User: Which surface of the target does this nanobody cover? The target is the ribosomal silencing factor RsfS from Cystobacterineae.

Target sequence: MGPAENPAAKALAHRIGNLLVDKKAQDVVILDVRGMTSYADYFVIASAETDRQVSAMAENVQVQLKTGDEPMRPIGTEGFETGQWVLLDYGEVVAHLFLTDLRAHYDLEGLWADASREKLA

Starting nanobody sequence: QVQLQESGGGLVQAGGSLRLSCAASGITISGKVLAWYRQTPGKQRERIAIIILAGMPLYVDSVKGRFTISRDDAKNTMYLQMNSLIPEDTAVYYCNLDLRVDGTVIEFWGRGTQVTVSS

Predicted starting complex, target first:
Amino acid sequence: MGPAENPAAKALAHRIGNLLVDKKAQDVVILDVRGMTSYADYFVIASAETDRQVSAMAENVQVQLKTGDEPMRPIGTEGFETGQWVLLDYGEVVAHLFLTDLRAHYDLEGLWADASREKLA
Amino acid sequence: QVQLQESGGGLVQAGGSLRLSCAASGITISGKVLAWYRQTPGKQRERIAIIILAGMPLYVDSVKGRFTISRDDAKNTMYLQMNSLIPEDTAVYYCNLDLRVDGTVIEFWGRGTQVTVSS
């Protein structure tokens, strides 16, 4: 049995990805992890050159999602204190926002190499 | 045969602390996604803490700052340290482990341990 369709989560992943592109995030990608882990359907991964940029783009995602027609709040956030790896947990969609060097170090995309990948920028 | 076994639950007064343990056998916890869930009567099981593949812990806001997920690979055991407990934390707590096989996932679950927080 293949993984269940989740168009709402896919749409949310693209919305987060587009907000990151608008804030000049580097290498914005969406990973389809449905059926590959129990806790999420999509990851959105992006990076920036400075911790201030990482924190700013993460904050913009939260502000824009909270003030839209369908307001959404994350169920959890991590890493704002340092801005080195910020995680925005929207349940079925989890955004991972890295300092560029840490993205390469953790190689999250390599850990999920079997996942379908879509590059937005 | 893979088994996950929770321990450390019980009755505690509000403001108190408990440490839950989840011992794994038949599988190593190293390199796995590890989580704690809880369930109250009449509600769906909810994820409250998780260690993702890259090792970063993630908490839901309702427990952040009060609960800490951790792991001891040498003992093949994960933990949930629960501080500043409130009656709303009363639930059955379950440990969970994801095993990734050929691009799919097999989930393993413990049987649960009751935590009761009295006012």

Advisor: It covers a face of the target's sheet, including E78, W85, L87 and D89, along with the loop from M36 to Y39 and the stretch around L111 and W112. Nanobody numbering here is simply sequential. All the structures and binding effects come from prediction, not laboratory tests. Each mutant is compared with the reference, the best design so far.

User: Binder L53, in CDR2, packs against target L111 and W112. Might L53K bind more poorly?

Advisor: Yes, much poorer binding is expected. The lysine keeps L111 but loses W112, and binder I52 and A54 leave target W85. In this setting, a charged side chain probably replaces leucine's hydrophobic packing poorly.

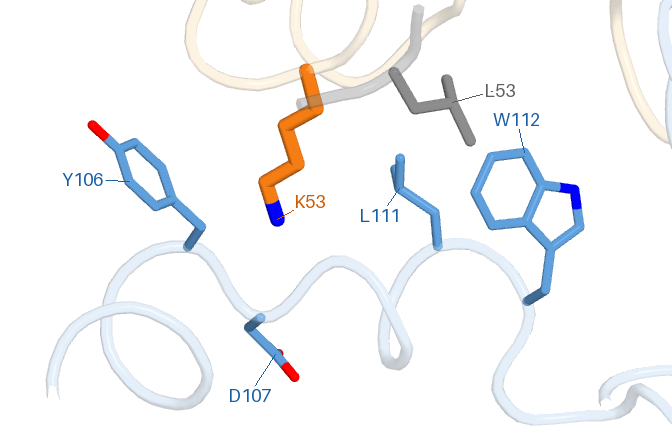
L53K beside target Y106, L111 and W112, with the old side chain gray, the new one orange and target residues blue. Only one of the repeated predictions is pictured each time, with dashes for its possible hydrogen bonds; the discussion ignores those that don't recur across predictions.

User: Binder R100, in CDR3, rests on target M36 and W112 and hydrogen-bonds to the L111 backbone. What would you expect from R100N?

Advisor: Weaker binding, likely. Asparagine keeps the hydrogen bond and touches L111, but loses M36 and W112, perhaps because it is too short.

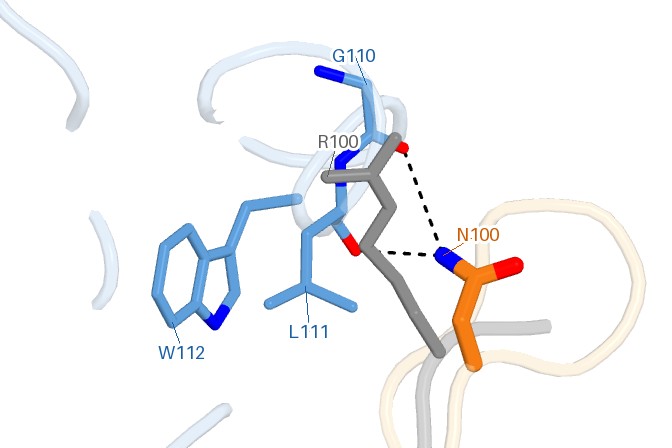
R100N with target G110, L111 and W112, the old binder laid onto the new pose.

User: Also in CDR3, D102 has no steady contact and T104 grazes target G35 and M36. Is binding preserved with R100I, D102G and T104R together?

Advisor: No, predicted binding falls sharply, and the nanobody sits differently. I100 now meets target Q84, L102 and Y106, while the other new residues touch little. Losing arginine's contacts may matter, but the edits cannot be separated.

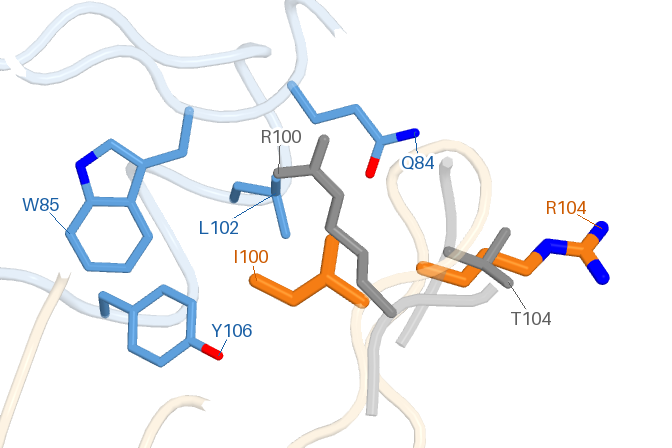
R100I and T104R with target Q84, W85, L102 and Y106, the old binder laid onto the new pose.

User: Binder L58, in CDR2, lies against target E78, L87 and D89, L53 against L111 and W112, and CDR3's G103 skims G35, M36 and D114. L53M, L58K and G103Y: good idea or bad?

Advisor: Bad, by prediction: binding drops steeply and no reliable pose emerges. Lysine might look suited to the target's nearby acids, yet it would also put charge beside L87. Any of the edits could be responsible.

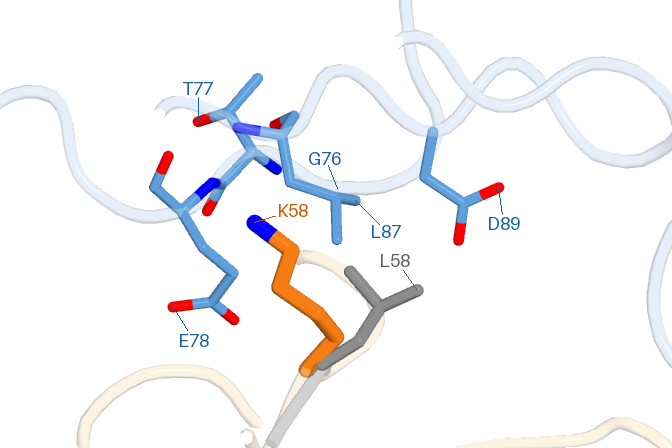
L58K near target E78, L87 and D89, the mutant laid onto the earlier design's pose.

User: Would R100P, replacing the arginine that touches target M36, L111 and W112, destabilise the complex?

Advisor: Yes, probably severely, and the pose becomes uncertain. Proline lacks arginine's reach and restricts the backbone, which may distort CDR3.

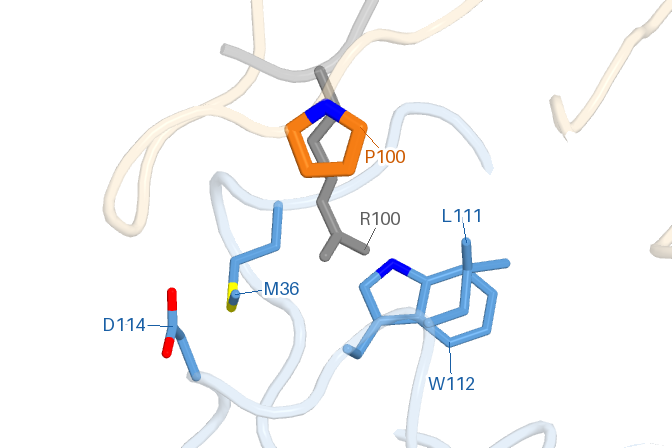
R100P with target M36, L111, W112 and D114.

User: Binder V33, in CDR1, touches target Y39; I52, in CDR2, touches Y39 and W85; L53 touches L111 and W112. Might V33I, I52W and L53K together bind more poorly?

Advisor: No, this mutant should bind better, and it becomes the reference. W52 reaches target F43, W85, H96 and L108. I33 packs against Y39, L111 and W112 and forms a backbone hydrogen bond with Y39, while K53 bonds to the Y106 backbone. The larger hydrophobic side chains plausibly fill the interface better. Since L53K fared badly alone, its companions either outweigh it or change its surroundings.

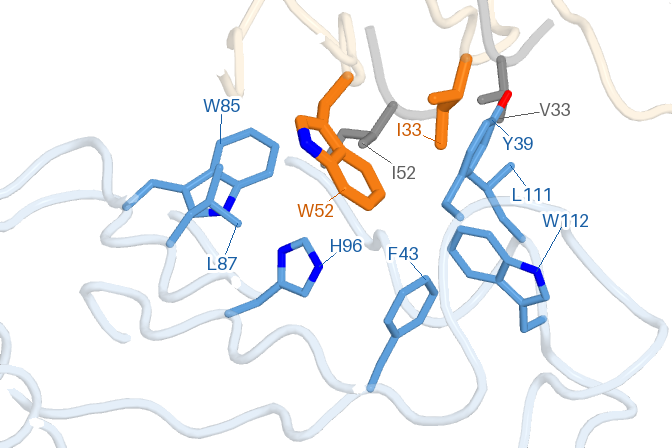
I52W and V33I among target Y39, F43, W85, H96, L111 and W112.

User: Binder Y59, in CDR2, hydrogen-bonds through its backbone to target E78. What would you expect from Y59G?

Advisor: Roughly unchanged binding is expected, so the reference stays. Glycine only brushes target I75 to T77, and binder L58 and K64 lose contacts with E78, while L58 gains T77 and K53 gains L108. The tyrosine ring appears dispensable here.

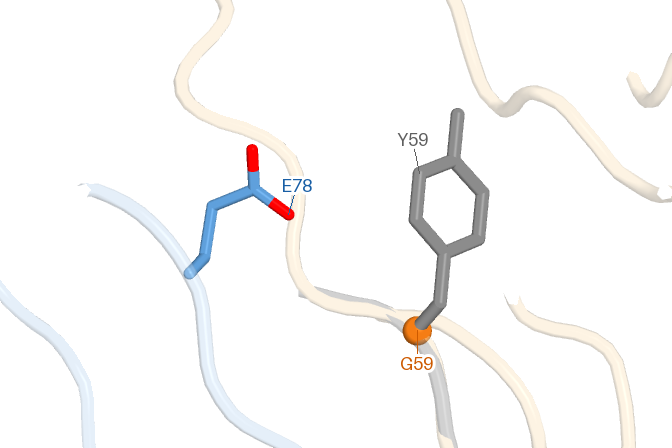
Y59G beside target E78.

User: Binder D98, in CDR3, packs against and hydrogen-bonds to target T37 and S38. Is binding preserved in D98N?

Advisor: Preserved and improved, the prediction says, making this the reference. N98 hydrogen-bonds to target T37 and Y39 and packs against Y39, which binder Y37 now touches too. A neutral amide can donate as well as accept hydrogen bonds, and is probably easier to bury against this loop than a charge.

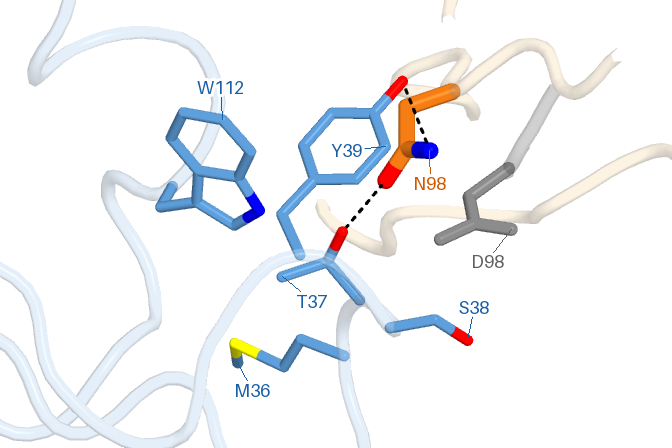
D98N with target T37, S38 and Y39.

User: Binder R100 now touches target L111, bonds to the G110 and L111 backbone, and forms a salt bridge with D114. Is R100Y a good idea?

Advisor: Neither good nor bad: predicted binding holds steady, and the reference is unchanged. Tyrosine packs against target L111 and W112, and binder G103 gains backbone hydrogen bonds with A113 and D114. These may offset the lost polar contacts.

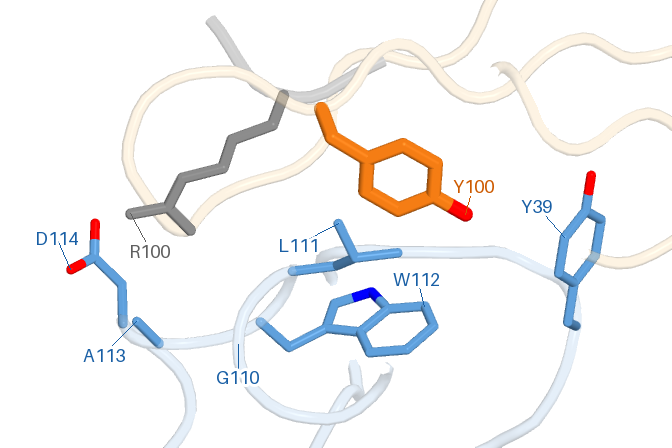
R100Y with target G110, L111, W112 and D114.

User: Binder I29, in CDR1, makes no steady contact, and P57, in CDR2, grazes target E78 and L87. Would I29L and P57K, plus R100N at that salt-bridging arginine, destabilise the complex?

Advisor: Yes, it is likely destabilised. L29 and K57 contribute little contact, and N100 keeps only the bond to the target's L111 backbone. That fits the earlier R100N result, though the other edits may contribute.

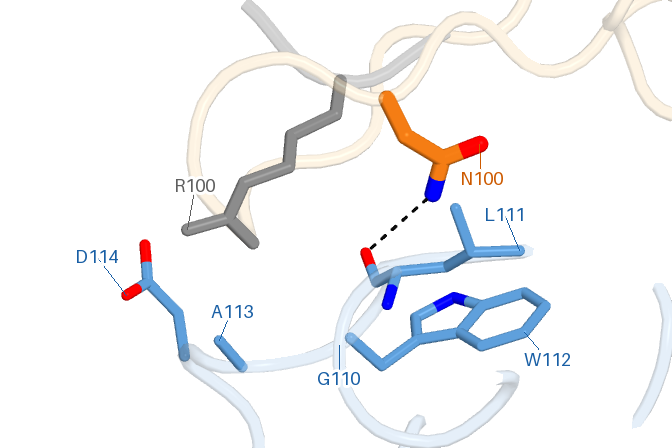
R100N with target G110, L111 and D114.

User: Binder L99, in CDR3, only brushes target L111. Might L99G bind more poorly?

Advisor: No, it should bind better, and it is carried forward as the reference. Glycine hardly meets L111 either, and binder V105 loses its contact there, so the contacts don't explain the gain. Extra backbone freedom is one possibility.

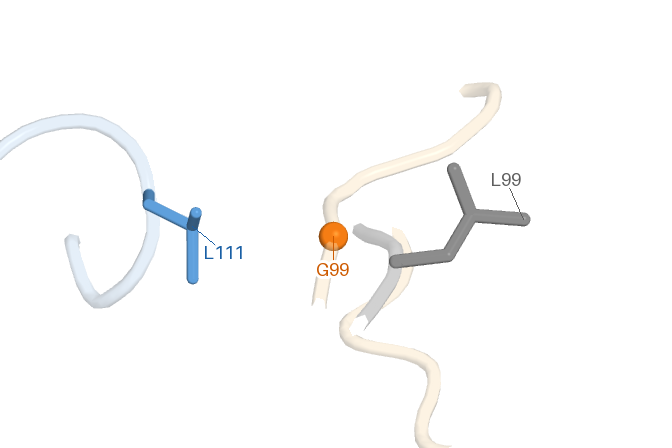
L99G beside target L111.

User: Binder W52 touches target Y39, F43, W85, H96, L108 and W112, K53 bonds to the Y106 backbone, and N98 bonds to T37 and Y39. What would you expect from W52S, K53Y and N98L?

Advisor: Much weaker binding, probably, with no dependable pose. Serine removes the large ring and leucine cannot make the amide's hydrogen bonds, but no single edit can be blamed.

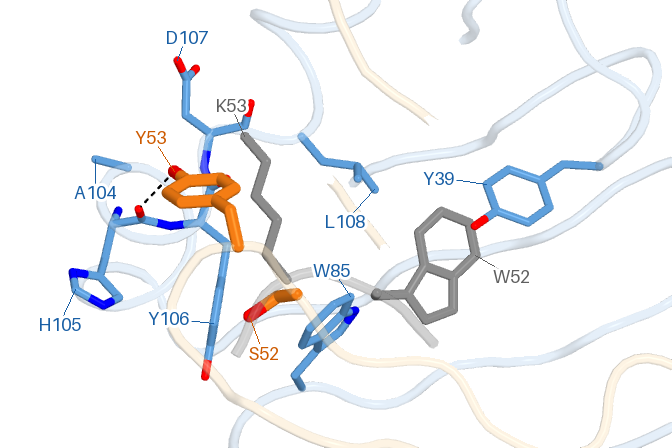
W52S and K53Y near target Y39, W85, Y106 and L108.

User: Is binding preserved with only W52V, replacing the tryptophan in that largely aromatic pocket?

Advisor: No, predicted binding is greatly reduced. Valine touches only target W85, and binder I33 and A35 lose Y39. This isolates position 52: its bulk seems both to fill the pocket and to seat nearby binder residues.

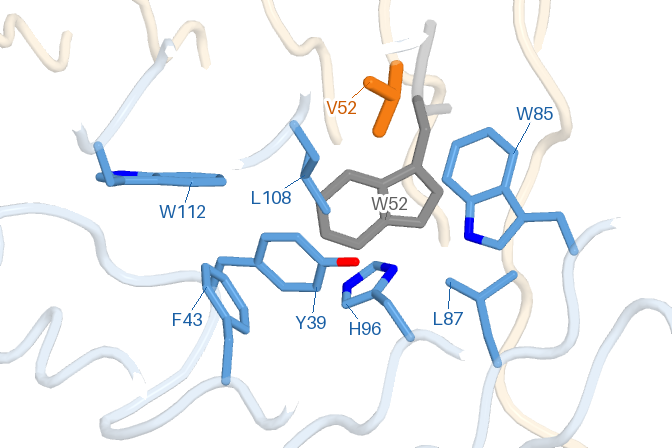
W52V among target Y39, F43, W85, H96, L108 and W112.

User: Binder M56, in CDR2, lies on target E78, W85 and L87; Y59's backbone bonds to E78; and N96, in CDR3, bonds to and packs against Y39. M56E, Y59F and N96D: good or bad?

Advisor: Bad; modelled affinity drops a long way. E56 touches target W85 and Y106 but leaves E78 and L87. F59 keeps the backbone bond, and D96 keeps its hydrogen bond without the packing. Adding acids near hydrophobic residues and target E78 is a plausible cause, though neither is tried alone.

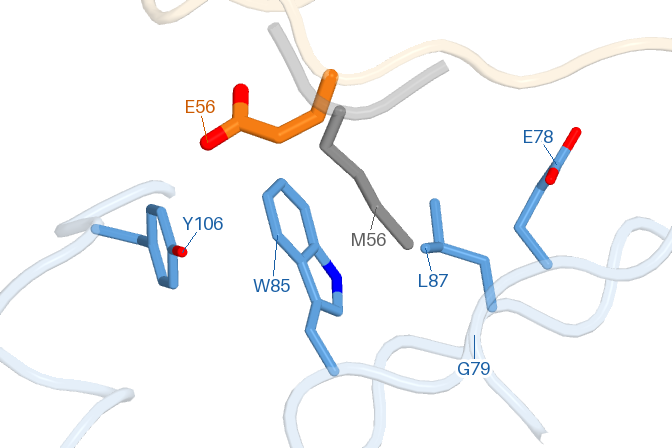
M56E with target E78, W85, L87 and Y106.

User: With G99 in place, binder R100 touches target L111, bonds to its backbone and pairs with D114. Would R100Y destabilise this complex?

Advisor: Yes, it likely does. Tyrosine packs against target L111 and A113, without the hydrogen bond or salt bridge. The W112 contact and G103 backbone bonds gained earlier do not reappear, so this edit's effect seems to depend on the neighbouring loop.

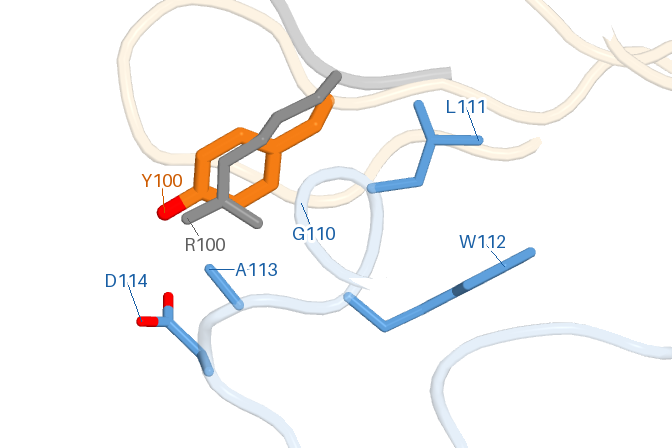
R100Y with target L111, W112, A113 and D114.

User: Binder L58 still rests on target E78, L87 and D89. Might L58V bind more poorly?

Advisor: Yes, far poorer binding is expected. Valine loses target D89, and binder Y59, D61 and N96 lose contacts with E78, I75 and Y39 respectively. A shorter side chain, branched close to the backbone, probably seats CDR2 less well on the sheet.

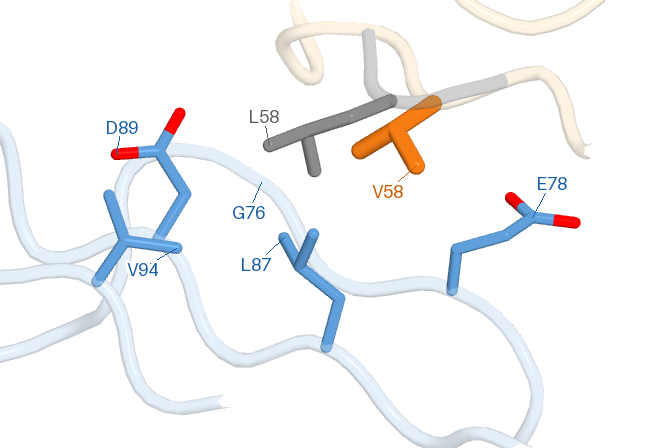
L58V with target E78, L87 and D89.

User: Besides that leucine and Y59's backbone bond to target E78, binder V105, in CDR3, touches M36 and W112. What would you expect from L58F, Y59E and V105L?

Advisor: Weaker binding, likely. F58 adds target G76 and T77 and L105 adds L111, but E59 has no steady contact and binder N96 loses its packing against Y39. Crowding, or an acid near target E78, could outweigh the added contacts.

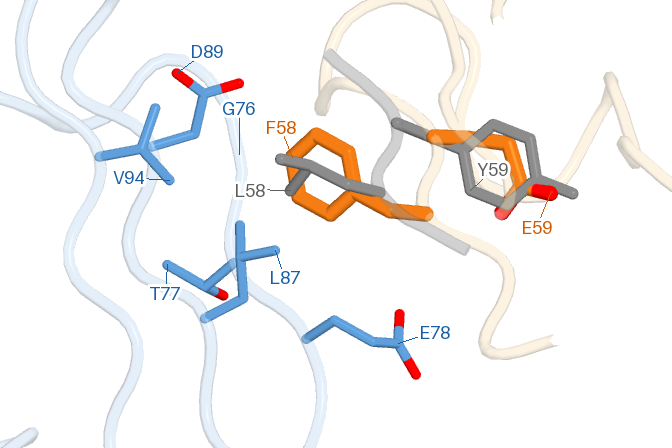
L58F and Y59E with target G76, T77, E78, L87 and D89.

User: Which design comes out best, and what does this target want?

Advisor: The best carries V33I, I52W, L53K, D98N and L99G. It is predicted to bind far better than the start, with a confidently modelled interface.

Final sequence: QVQLQESGGGLVQAGGSLRLSCAASGITISGKILAWYRQTPGKQRERIAIIWKAGMPLYVDSVKGRFTISRDDAKNTMYLQMNSLIPEDTAVYYCNLNGRVDGTVIEFWGRGTQVTVSS

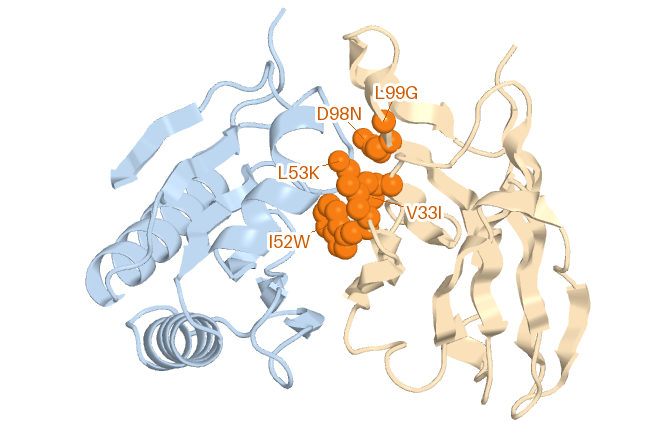
The final complex, with the target pale blue, the binder pale orange and side chains that differ from the start as orange spheres.

The predictions favor a large aromatic at binder position 52, filling the pocket around target F43, W85 and H96. They favor surrounding target Y39 with hydrophobic residues such as I33 and neutral amides at 96 and 98, with direct evidence for N98. Leucine at 58, alongside M56, suits the sheet around target L87, while framework R47 and K64 pair with target D89 and E78, though neither is varied. Arginine is the most dependable choice at 100, reaching target L111 and D114, and glycine is favored over leucine at 99.

The predictions argue against shrinking 52 or 58, asparagine or proline at 100, and K53 without its accompanying edits. Less certainly, they also disfavor acids at 56 and 96.